The antibody Fv in this run covers a mostly helical surface near the C-terminus of a phage ABA sandwich domain-containing protein from Brevibacillus. The patch mixes hydrophobic, polar and charged side chains and includes a short loop between helices. Nothing here was tested at the bench, so the structures and all changes in binding are a model's predictions.

The target sequence is: MTEQQIVLTLATKIMGWKRYGETDFWYGDNGNLFDSSLWNPLQNIADAWMIMEKIKDTDIGDDFDDIMDHFNLTQITPEKIGRTVYCLTQR

The starting design is: VH: EVQLVESGGGLVQPGGSLRLSCAASGFTFRKYFMHWVRQAPGKGLEWLGEIFSYIDDTDYADSVKGRFTISADTSKNTAYLQMNSLRAEDTAVYYCARQGDGRSRLGLDYWGQGTLVTVSS VL: DIQMTQSPSSLSASVGDRVTITCRASQDISNWLAWYQQKPGKAPKLLIYSASTLQSGVPSRFSGSGSGTDFTLTISSLQPEDFATYYCQQTLSNPLTFGQGTKVEIK

Predicted structure:
């Protein structure tokens, strides 16, 4: 899976954002268009935090917490957070 | 019961290559970080690297980065250590170990028996 | 990188002795510390995690204490099977690092 494909899945399946046609823009939480390049939870901790907040108190969030219980400080990175949530969406 | 079994050790010449295996059983393999640790004869323990097979992510000690590659096959519950460009100082017993969970503060709670690698002319 | 320094490097003791081994971290690691026992020709065995919590199946004569940078492993009454090398290890961050080991020998 490419990073771009993972980011698209997280944006649509977790954040609930919708792609504007065949463009590189998304409709966000309030219906505003924004450039998809401005959001990457695999590289940016603030963007990864948005995913963690969105899954809080859900079945995916519970499973994510179980997995993260096995991570040390250095192992908690935006890439690991995003990829783990992505894998949870694919089951 | 948790079990880890290393294999693939042996005698190899300097500059050679060797692949070690760590067969795991008794736990959900992809949920845990698996580690490689070595011990040269009469010396202490040296961490070499890790793999989190759920997302196929790895990290390495500087001493082996670029020469060693860690991989896993989750369908076989097996981690691998590919060692290339071997040197005399790589002579050691090689262990695989499992990283525990947050209750254990991530101690290496299960270890294999070790496999000896000897790098000699 | 977090360096772990053990003291002493070796010690001689008799069965029944109280043995104390220390470990110092180069930076604050809170209680993210493990102790291992290793006998000749065997893999290390986890004794203590979280600085002071005994792993299942470990005899109660083993205890750990400390937090931050200074940690202690104590064997309250040394038994014949306790003659081994002991290692501390920080579990907080990569690269994982071990102390150099403390060999406990028969006096």
């Amino acid at each position: 899976m490419t990073e771009q494909q993972i980011v698209l899945t997280l944006a649509t399946k977790i954040m609930g954002w919708k792609r504007y046609g065949e463009t590189d823009f998304w409709y966000g939480d309030n219906g505003n268009l924004f450039d998809s390049s401005l959001w990457n939870p695999l590289q940016n901790i603030a963007d990864a935090w948005m995913i963690m907040e969105k899954i809080k108190d859900t079945d995916i969030g519970d499973d994510f917490d179980d997995i993260m219980d096995h991570f040390n400080l250095t192992q908690i990175t935006p890439e690991k957070i995003g990829r783990t949530v992505y894998c949870l969406t694919q089951r | 019961e948790v079990q880890l079994v290393e294999s693939g050790g042996g005698l190899v010449q300097p500059g050679g290559s060797l692949r070690l295996s760590c067969a795991a059983s008794g736990f959900t393999f992809r949920k845990y970080f698996m580690h490689w640790v070595r011990q040269a004869p009469g010396k202490g323990l040296e961490w070499l690297g890790e793999i989190f097979s759920y997302i196929d992510d790895t990290d390495y000690a500087d001493s082996v980065k670029g020469r060693f590659t860690i991989s896993a096959d989750t369908s076989k519950n097996t981690a691998y250590l590919q060692m290339n460009s071997l040197r005399a100082e790589d002579t050691a017993v090689y262990y695989c170990a499992r990283q525990g969970d947050g209750r254990s503060r991530l101690g290496l709670d299960y270890w294999g028996q070790g496999t000896l690698v000897t790098v000699s002319s | 990188d977090i360096q772990m320094t053990q003291s002493p490097s070796s010690l001689s003791a008799s069965v029944g002795d109280r043995v104390t081994i220390t470990c110092r971290a180069s930076q604050d690691i809170s209680n993210w510390l493990a102790w291992y026992q290793q006998k000749p020709g065997k893999a290390p065995k986890l004794l203590i995690y979280s600085a002071s919590t005994l792993q299942s199946g470990v005899p109660s004569r083993f205890s750990g204490s400390g937090s931050g940078t200074d940690f202690t492993l104590t064997i309250s009454s040394l038994q014949p099977e306790d003659f081994a090398t002991y290692y501390c290890q920080q579990t907080l961050s990569n690269p994982l690092t071990f102390g150099q080991g403390t060999k406990v020998e028969i006096k």

Numbering runs sequentially along each chain. Antibody residues are marked heavy or light, and all others belong to the target. Each trial modifies the running best, initially the starting design, and is compared with it.

The first trial, heavy Gly100→Arg in CDR-H3, is expected to give a weaker binder. The glycine only grazes target His70, and the arginine variant cannot be placed reliably on the target. A long, charged side chain may disturb the loop, but there are no dependable contacts to confirm that.

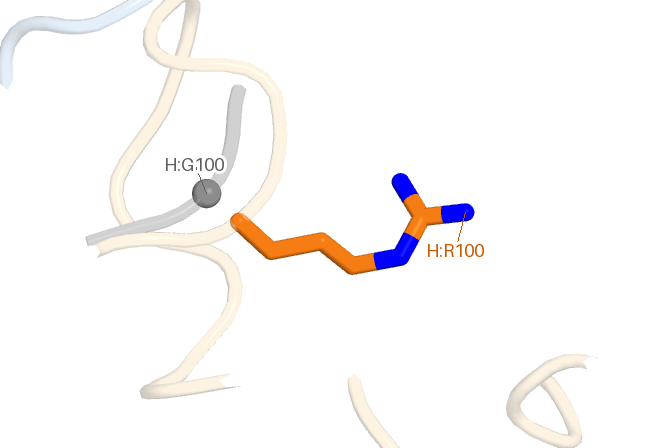
Heavy Gly100→Arg is laid onto the earlier pose with no target residue near enough to draw; in the close-ups, old side chains are gray, new ones orange and target residues blue. These views use one predicted model apiece and draw its polar contacts as dashes; the text counts only contacts that most of the models share.

With light Asn94→Arg in CDR-L3, the prediction is also a weaker binder. The asparagine hydrogen-bonds to target Asn72, while its backbone bonds to Thr74. Arginine leaves the pose uncertain, perhaps because it is too long to reproduce that close polar pairing.

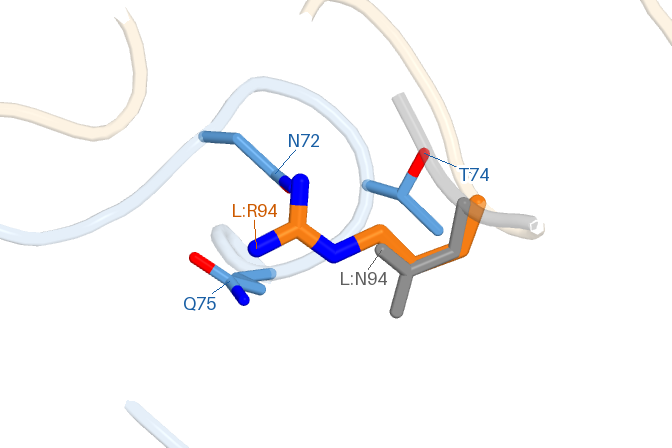
Light Asn94→Arg is laid onto the earlier pose beside target Asn72, Thr74 and Gln75.

Heavy Phe33→His/heavy Leu106→Arg is expected to bind more weakly. Heavy Phe33, in CDR-H1, packs against target Phe71, Gln75 and Lys80, and heavy Leu106, in CDR-H3, against His70, Phe71 and Asn72. No trustworthy pose emerges for the variant. Both replacements bring polarity to the surroundings of target Phe71, a plausible cost, though their effects cannot be separated.

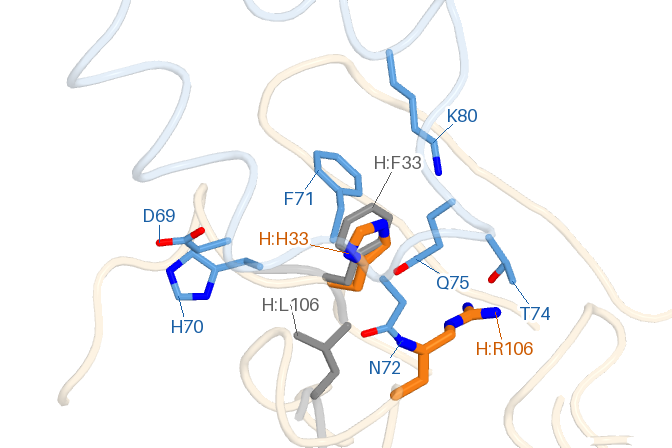
Heavy Phe33→His/heavy Leu106→Arg is shown with target Asp69, His70, Phe71, Asn72, Thr74, Gln75 and Lys80.

Next comes heavy Gly100→Asp, and a weaker binder is expected. The glycine's glancing contact with target His70 gives way to an unsettled pose. Since both charges fare poorly here, the trouble may be bulk or charge of either sign within the loop.

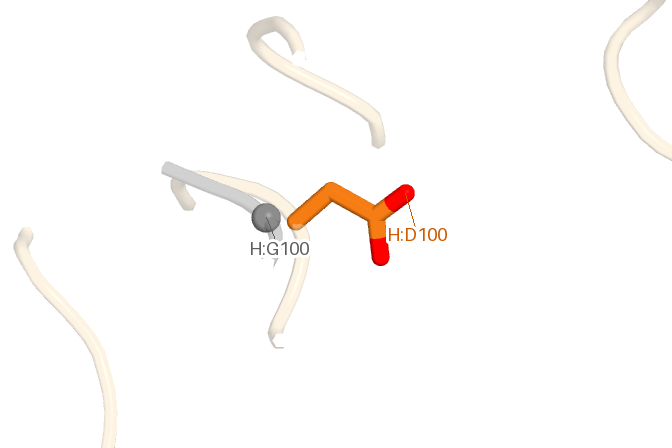
Heavy Gly100→Asp is laid onto the earlier pose, with no target residue in drawing range.

The pair heavy Leu106→Gln/light Ser93→Thr is predicted to weaken binding. The leucine lies against target His70, Phe71 and Asn72, and the serine, in CDR-L3, against Thr74. The model finds no convincing arrangement afterwards. Glutamine gives up hydrophobic character and threonine adds a branch near the backbone, and either could be responsible.

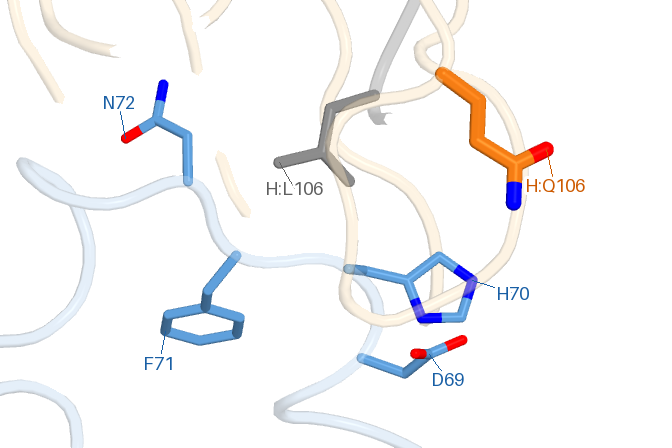
Heavy Leu106→Gln is laid onto the earlier pose near target Asp69, His70, Phe71 and Asn72.

Heavy Tyr54→Phe/light Leu92→Phe is expected to be a much stronger binder and becomes the running best. In CDR-H2, the tyrosine packs against target Ile67, Thr84 and Cys87; phenylalanine keeps Ile67 and Cys87 and exchanges Thr84 for Leu88. Removing the hydroxyl plausibly suits this greasy patch. In CDR-L3, the leucine's packing and backbone hydrogen bond with target Leu73 are lost, and the new ring only brushes Asn72, Leu73 and Thr74.

The neighbors adjust too. Heavy Ile55 gains target Phe71 and Cys87, and heavy Asp57 adds a salt bridge to Arg83, while heavy Phe33 loses its packing on Gln75 and Lys80, and heavy Glu50 its packing on Gln75. The contacts suggest a better-seated CDR-H2, but neither replacement is tested alone, so the credit stays with the pair.

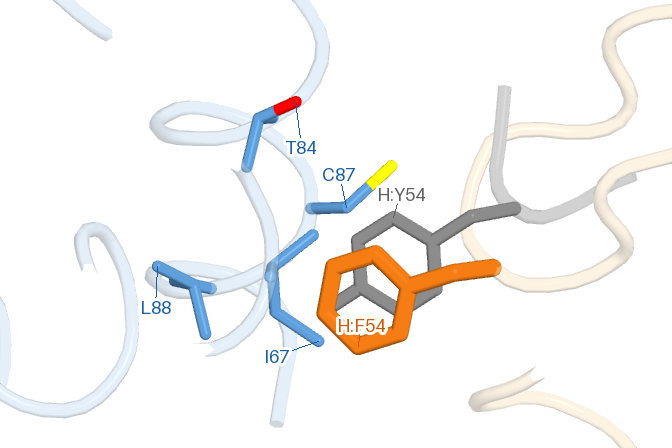
Heavy Tyr54→Phe is shown with target Ile67, Thr84, Cys87 and Leu88.

Heavy Lys31→Arg in CDR-H1 is expected to make a stronger binder, and it is carried forward. The lysine contributes only a backbone hydrogen bond to target His70. Arginine keeps this, forms a salt bridge with Asp63 and packs against Ile67. Its longer reach and broad guanidinium group seem to outweigh the cost of approaching the like charge of target Arg91.

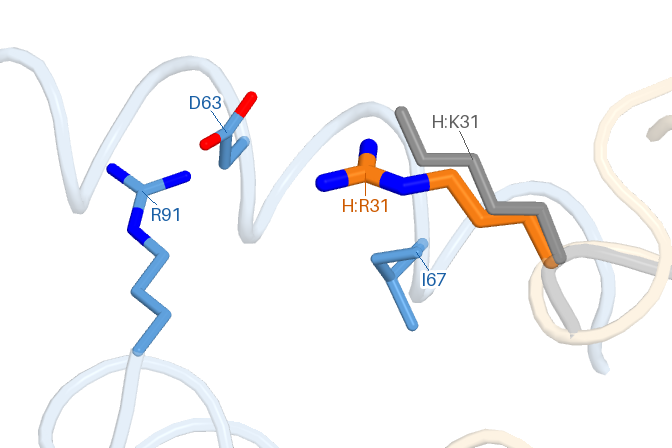
Heavy Lys31→Arg is shown with target Asp63, Ile67 and Arg91.

For heavy Ile55→Leu/heavy Leu106→Tyr, the expectation is a far weaker binder. In CDR-H2, the new leucine retains isoleucine's contacts with target Phe71, Arg83 and Cys87, including the backbone hydrogen bond to Arg83, but loses Lys80. Heavy Asp57 also stops packing on Lys80. At heavy position 106, snug contact with target His70 and Asn72 becomes a faint touch on Asp69 and Phe71. Both sites loosen, suggesting that shape matters as well as hydrophobicity.

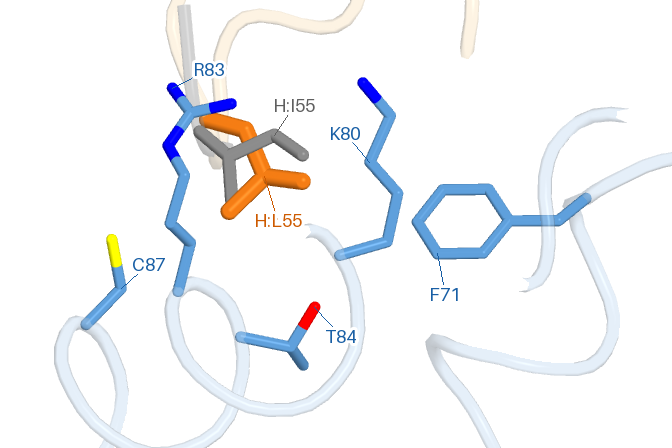
Heavy Ile55→Leu is shown with target Phe71, Lys80, Arg83, Thr84 and Cys87.

A much weaker binder is likewise expected from heavy Phe52→Gln/heavy Ile55→Gln. These CDR-H2 residues both rest on target Phe71, with the phenylalanine also covering Ile67 and the isoleucine Lys80, Arg83 and Cys87. The variant has no reliable pose. Two polar amides are probably poor substitutes on so much nonpolar surface.

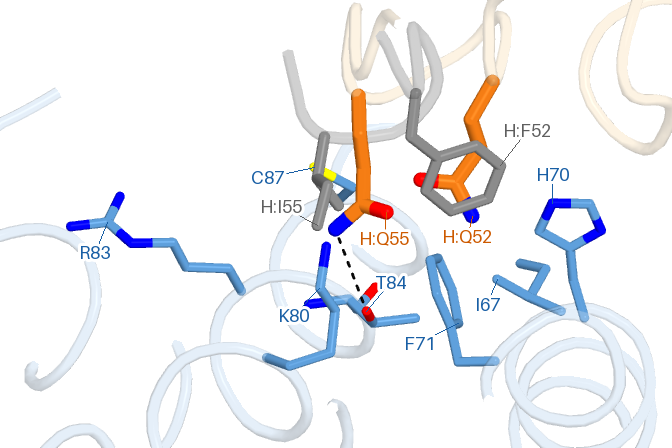
Heavy Phe52→Gln/heavy Ile55→Gln is shown with target Ile67, His70, Phe71, Lys80, Arg83, Thr84 and Cys87.

Heavy Asp109→Glu in CDR-H3 leaves predicted binding about the same and is not kept. Neither acid makes steady contact with the target. Elsewhere, heavy Asp101 loses its packing on target His70 and heavy Gly102 its backbone-to-backbone bond with Asp69, while heavy Arg31 moves clear of Arg91. These shifts may offset one another or simply matter little.

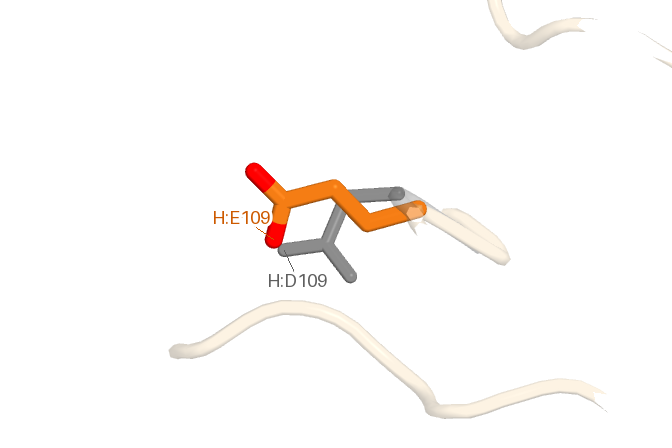
Heavy Asp109→Glu is shown with no target residue close enough to draw.

The trial of heavy Tyr32→Trp/heavy Leu106→Phe yields what is expected to be a far weaker binder. In CDR-H1, tryptophan packs on target His70 as tyrosine does. Phenylalanine keeps the leucine's contacts with His70 and Asn72 and adds Phe71. Light Trp32 gains target Asn72, and heavy Ile55 loses Phe71. The contacts do not explain so large a drop, although two bigger rings might crowd target His70.

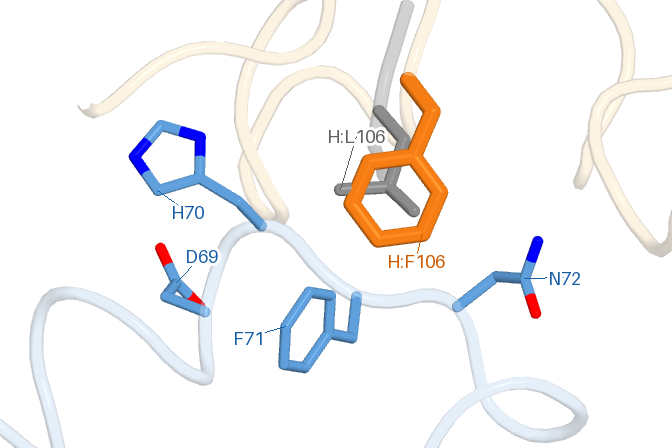
Heavy Leu106→Phe is shown with target Asp69, His70, Phe71 and Asn72.

Heavy Gly102→Thr in CDR-H3 is expected to be a weaker binder. Glycine hydrogen-bonds through its backbone to both the backbone and side chain of target Asp69. Threonine keeps the backbone-to-backbone bond but loses the other, instead bonding its hydroxyl to the Asp69 backbone and packing against that residue. The lost bond may be the more valuable, or the loop may need glycine's flexibility.

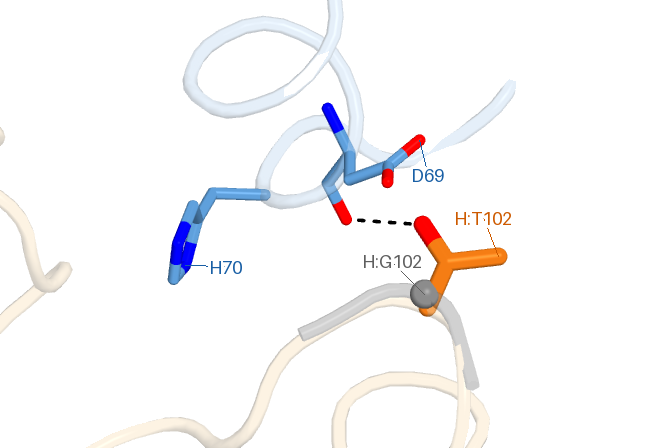
Heavy Gly102→Thr is shown with target Asp69 and His70.

With heavy Gly100→Ser, the variant is expected to be an equally good binder, and the running best stands. Serine skims target His70 just as glycine does, while light Trp32 picks up Asn72 and heavy Asp101 lets go of His70. Taken with the earlier arginine and aspartate, this suggests that the position tolerates a small, neutral side chain.

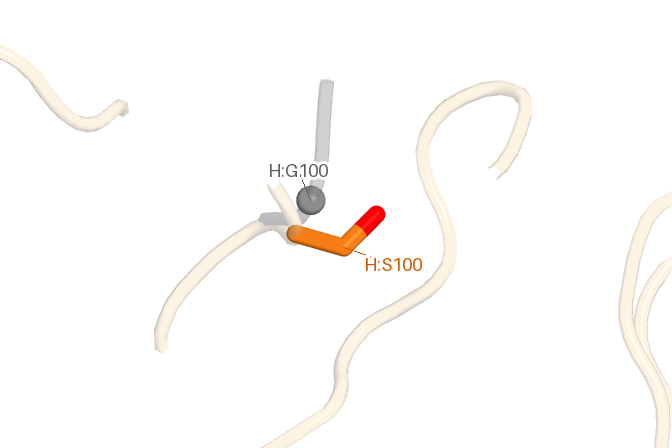
Heavy Gly100→Ser is shown with no target residue within drawing distance.

Heavy Phe33→Tyr is expected to produce a much weaker binder. In the running best, the phenylalanine packs against target His70 and Phe71, and adding a single hydroxyl leaves the pose in doubt. The site may have little room or no partner for a polar group, which would also fit the earlier histidine variant.

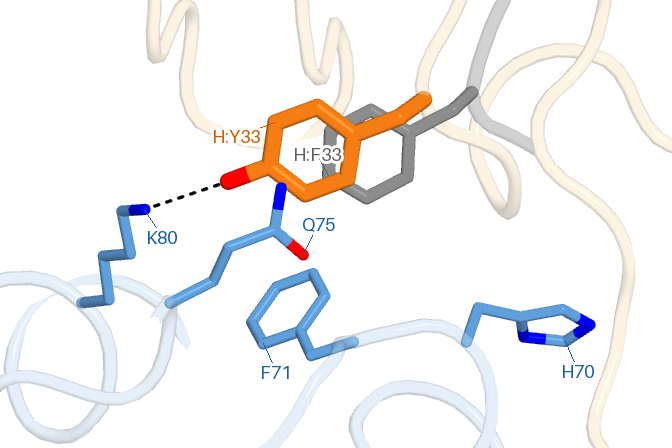
Heavy Phe33→Tyr is shown with target His70, Phe71, Gln75 and Lys80.

After heavy Asp57→Tyr in CDR-H2, the design is expected to bind more weakly. Aspartate packs on target Lys80 and forms salt bridges with Lys80 and Arg83, whereas tyrosine retains only the packing. Heavy Asp101 and heavy Leu106 also lose target His70, and heavy Gly102 loses its backbone-to-backbone bond with Asp69. Removing an acid from beside two basic residues is the simplest explanation.

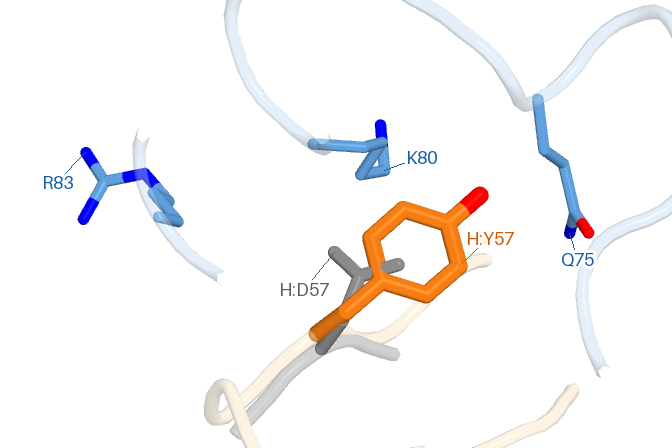
Heavy Asp57→Tyr is shown with target Gln75, Lys80 and Arg83.

Heavy Gln99→Leu/light Ser93→Asn is predicted to be a far weaker binder. The glutamine, in CDR-H3, hydrogen-bonds to the backbone of target His70, and the serine sits against Thr74. The variant cannot be positioned with any certainty. Leucine's side chain cannot make that bond and asparagine may be too large for the serine's place, but the trial does not distinguish these causes.

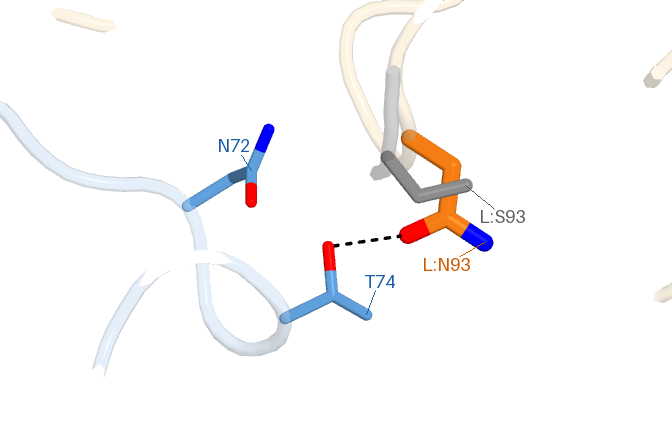
Light Ser93→Asn is shown with target Asn72 and Thr74.

Heavy Arg105→Gly in CDR-H3 is expected to be a stronger binder and becomes the running best. Neither residue touches the target consistently, so the contacts offer no explanation. Glycine might let the loop settle more easily into its bound shape.

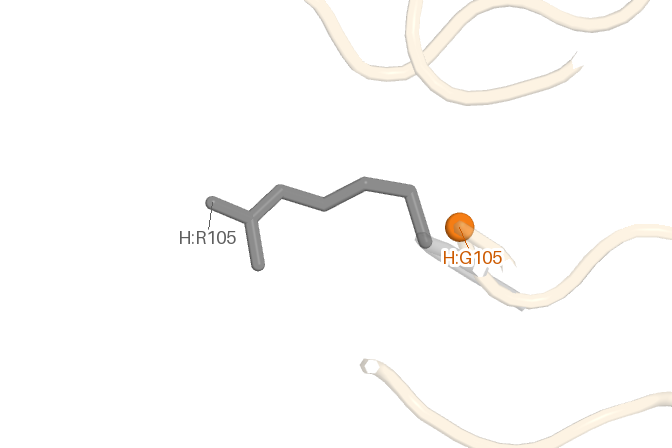
Heavy Arg105→Gly is shown with no target residue near enough to appear.

The best design overall carries heavy Lys31→Arg/heavy Tyr54→Phe/heavy Arg105→Gly/light Leu92→Phe. It is expected to be a much stronger binder than the start, and its interface is modelled with confidence.

Its sequence is: VH: EVQLVESGGGLVQPGGSLRLSCAASGFTFRRYFMHWVRQAPGKGLEWLGEIFSFIDDTDYADSVKGRFTISADTSKNTAYLQMNSLRAEDTAVYYCARQGDGRSGLGLDYWGQGTLVTVSS VL: DIQMTQSPSSLSASVGDRVTITCRASQDISNWLAWYQQKPGKAPKLLIYSASTLQSGVPSRFSGSGSGTDFTLTISSLQPEDFATYYCQQTFSNPLTFGQGTKVEIK

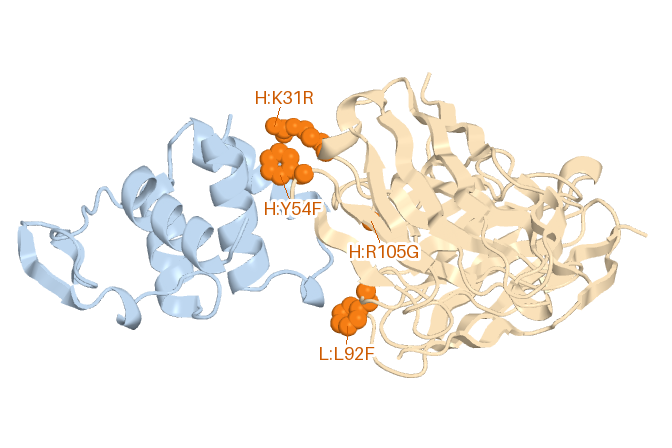
The whole final complex is shown with the target pale blue, the binder pale orange and the side chains that differ from the start as orange spheres.

For this target, the predictions favor a closely fitted hydrophobic center. Heavy Phe33, Phe52, Phe54 and Ile55 cover target Ile67, Phe71, Cys87 and Leu88, while heavy Tyr32 and Leu106 lie against His70. Heavy Phe33 has the most direct support, since the evidence for the others comes from paired replacements. At the edges, the predictions favor complementary charges: heavy Arg31 facing target Asp63, and heavy Asp57 facing Lys80, with Arg83 nearby.

They also favor preserving the hydrogen bonds from heavy Gln99 to the target His70 backbone, heavy Gly102 to Asp69, and light Asn94 to Asn72. Small residues suit the model best in CDR-H3, with glycine or serine at heavy 100 and glycine at heavy 102 and 105. Light Ser93 is best left against target Thr74, and light Phe92 is supported only together with heavy Phe54. The changes to avoid, on these predictions, are polar groups in the hydrophobic center, bulkier rings around target His70, charge at heavy 100, and loss of the acid at heavy 57.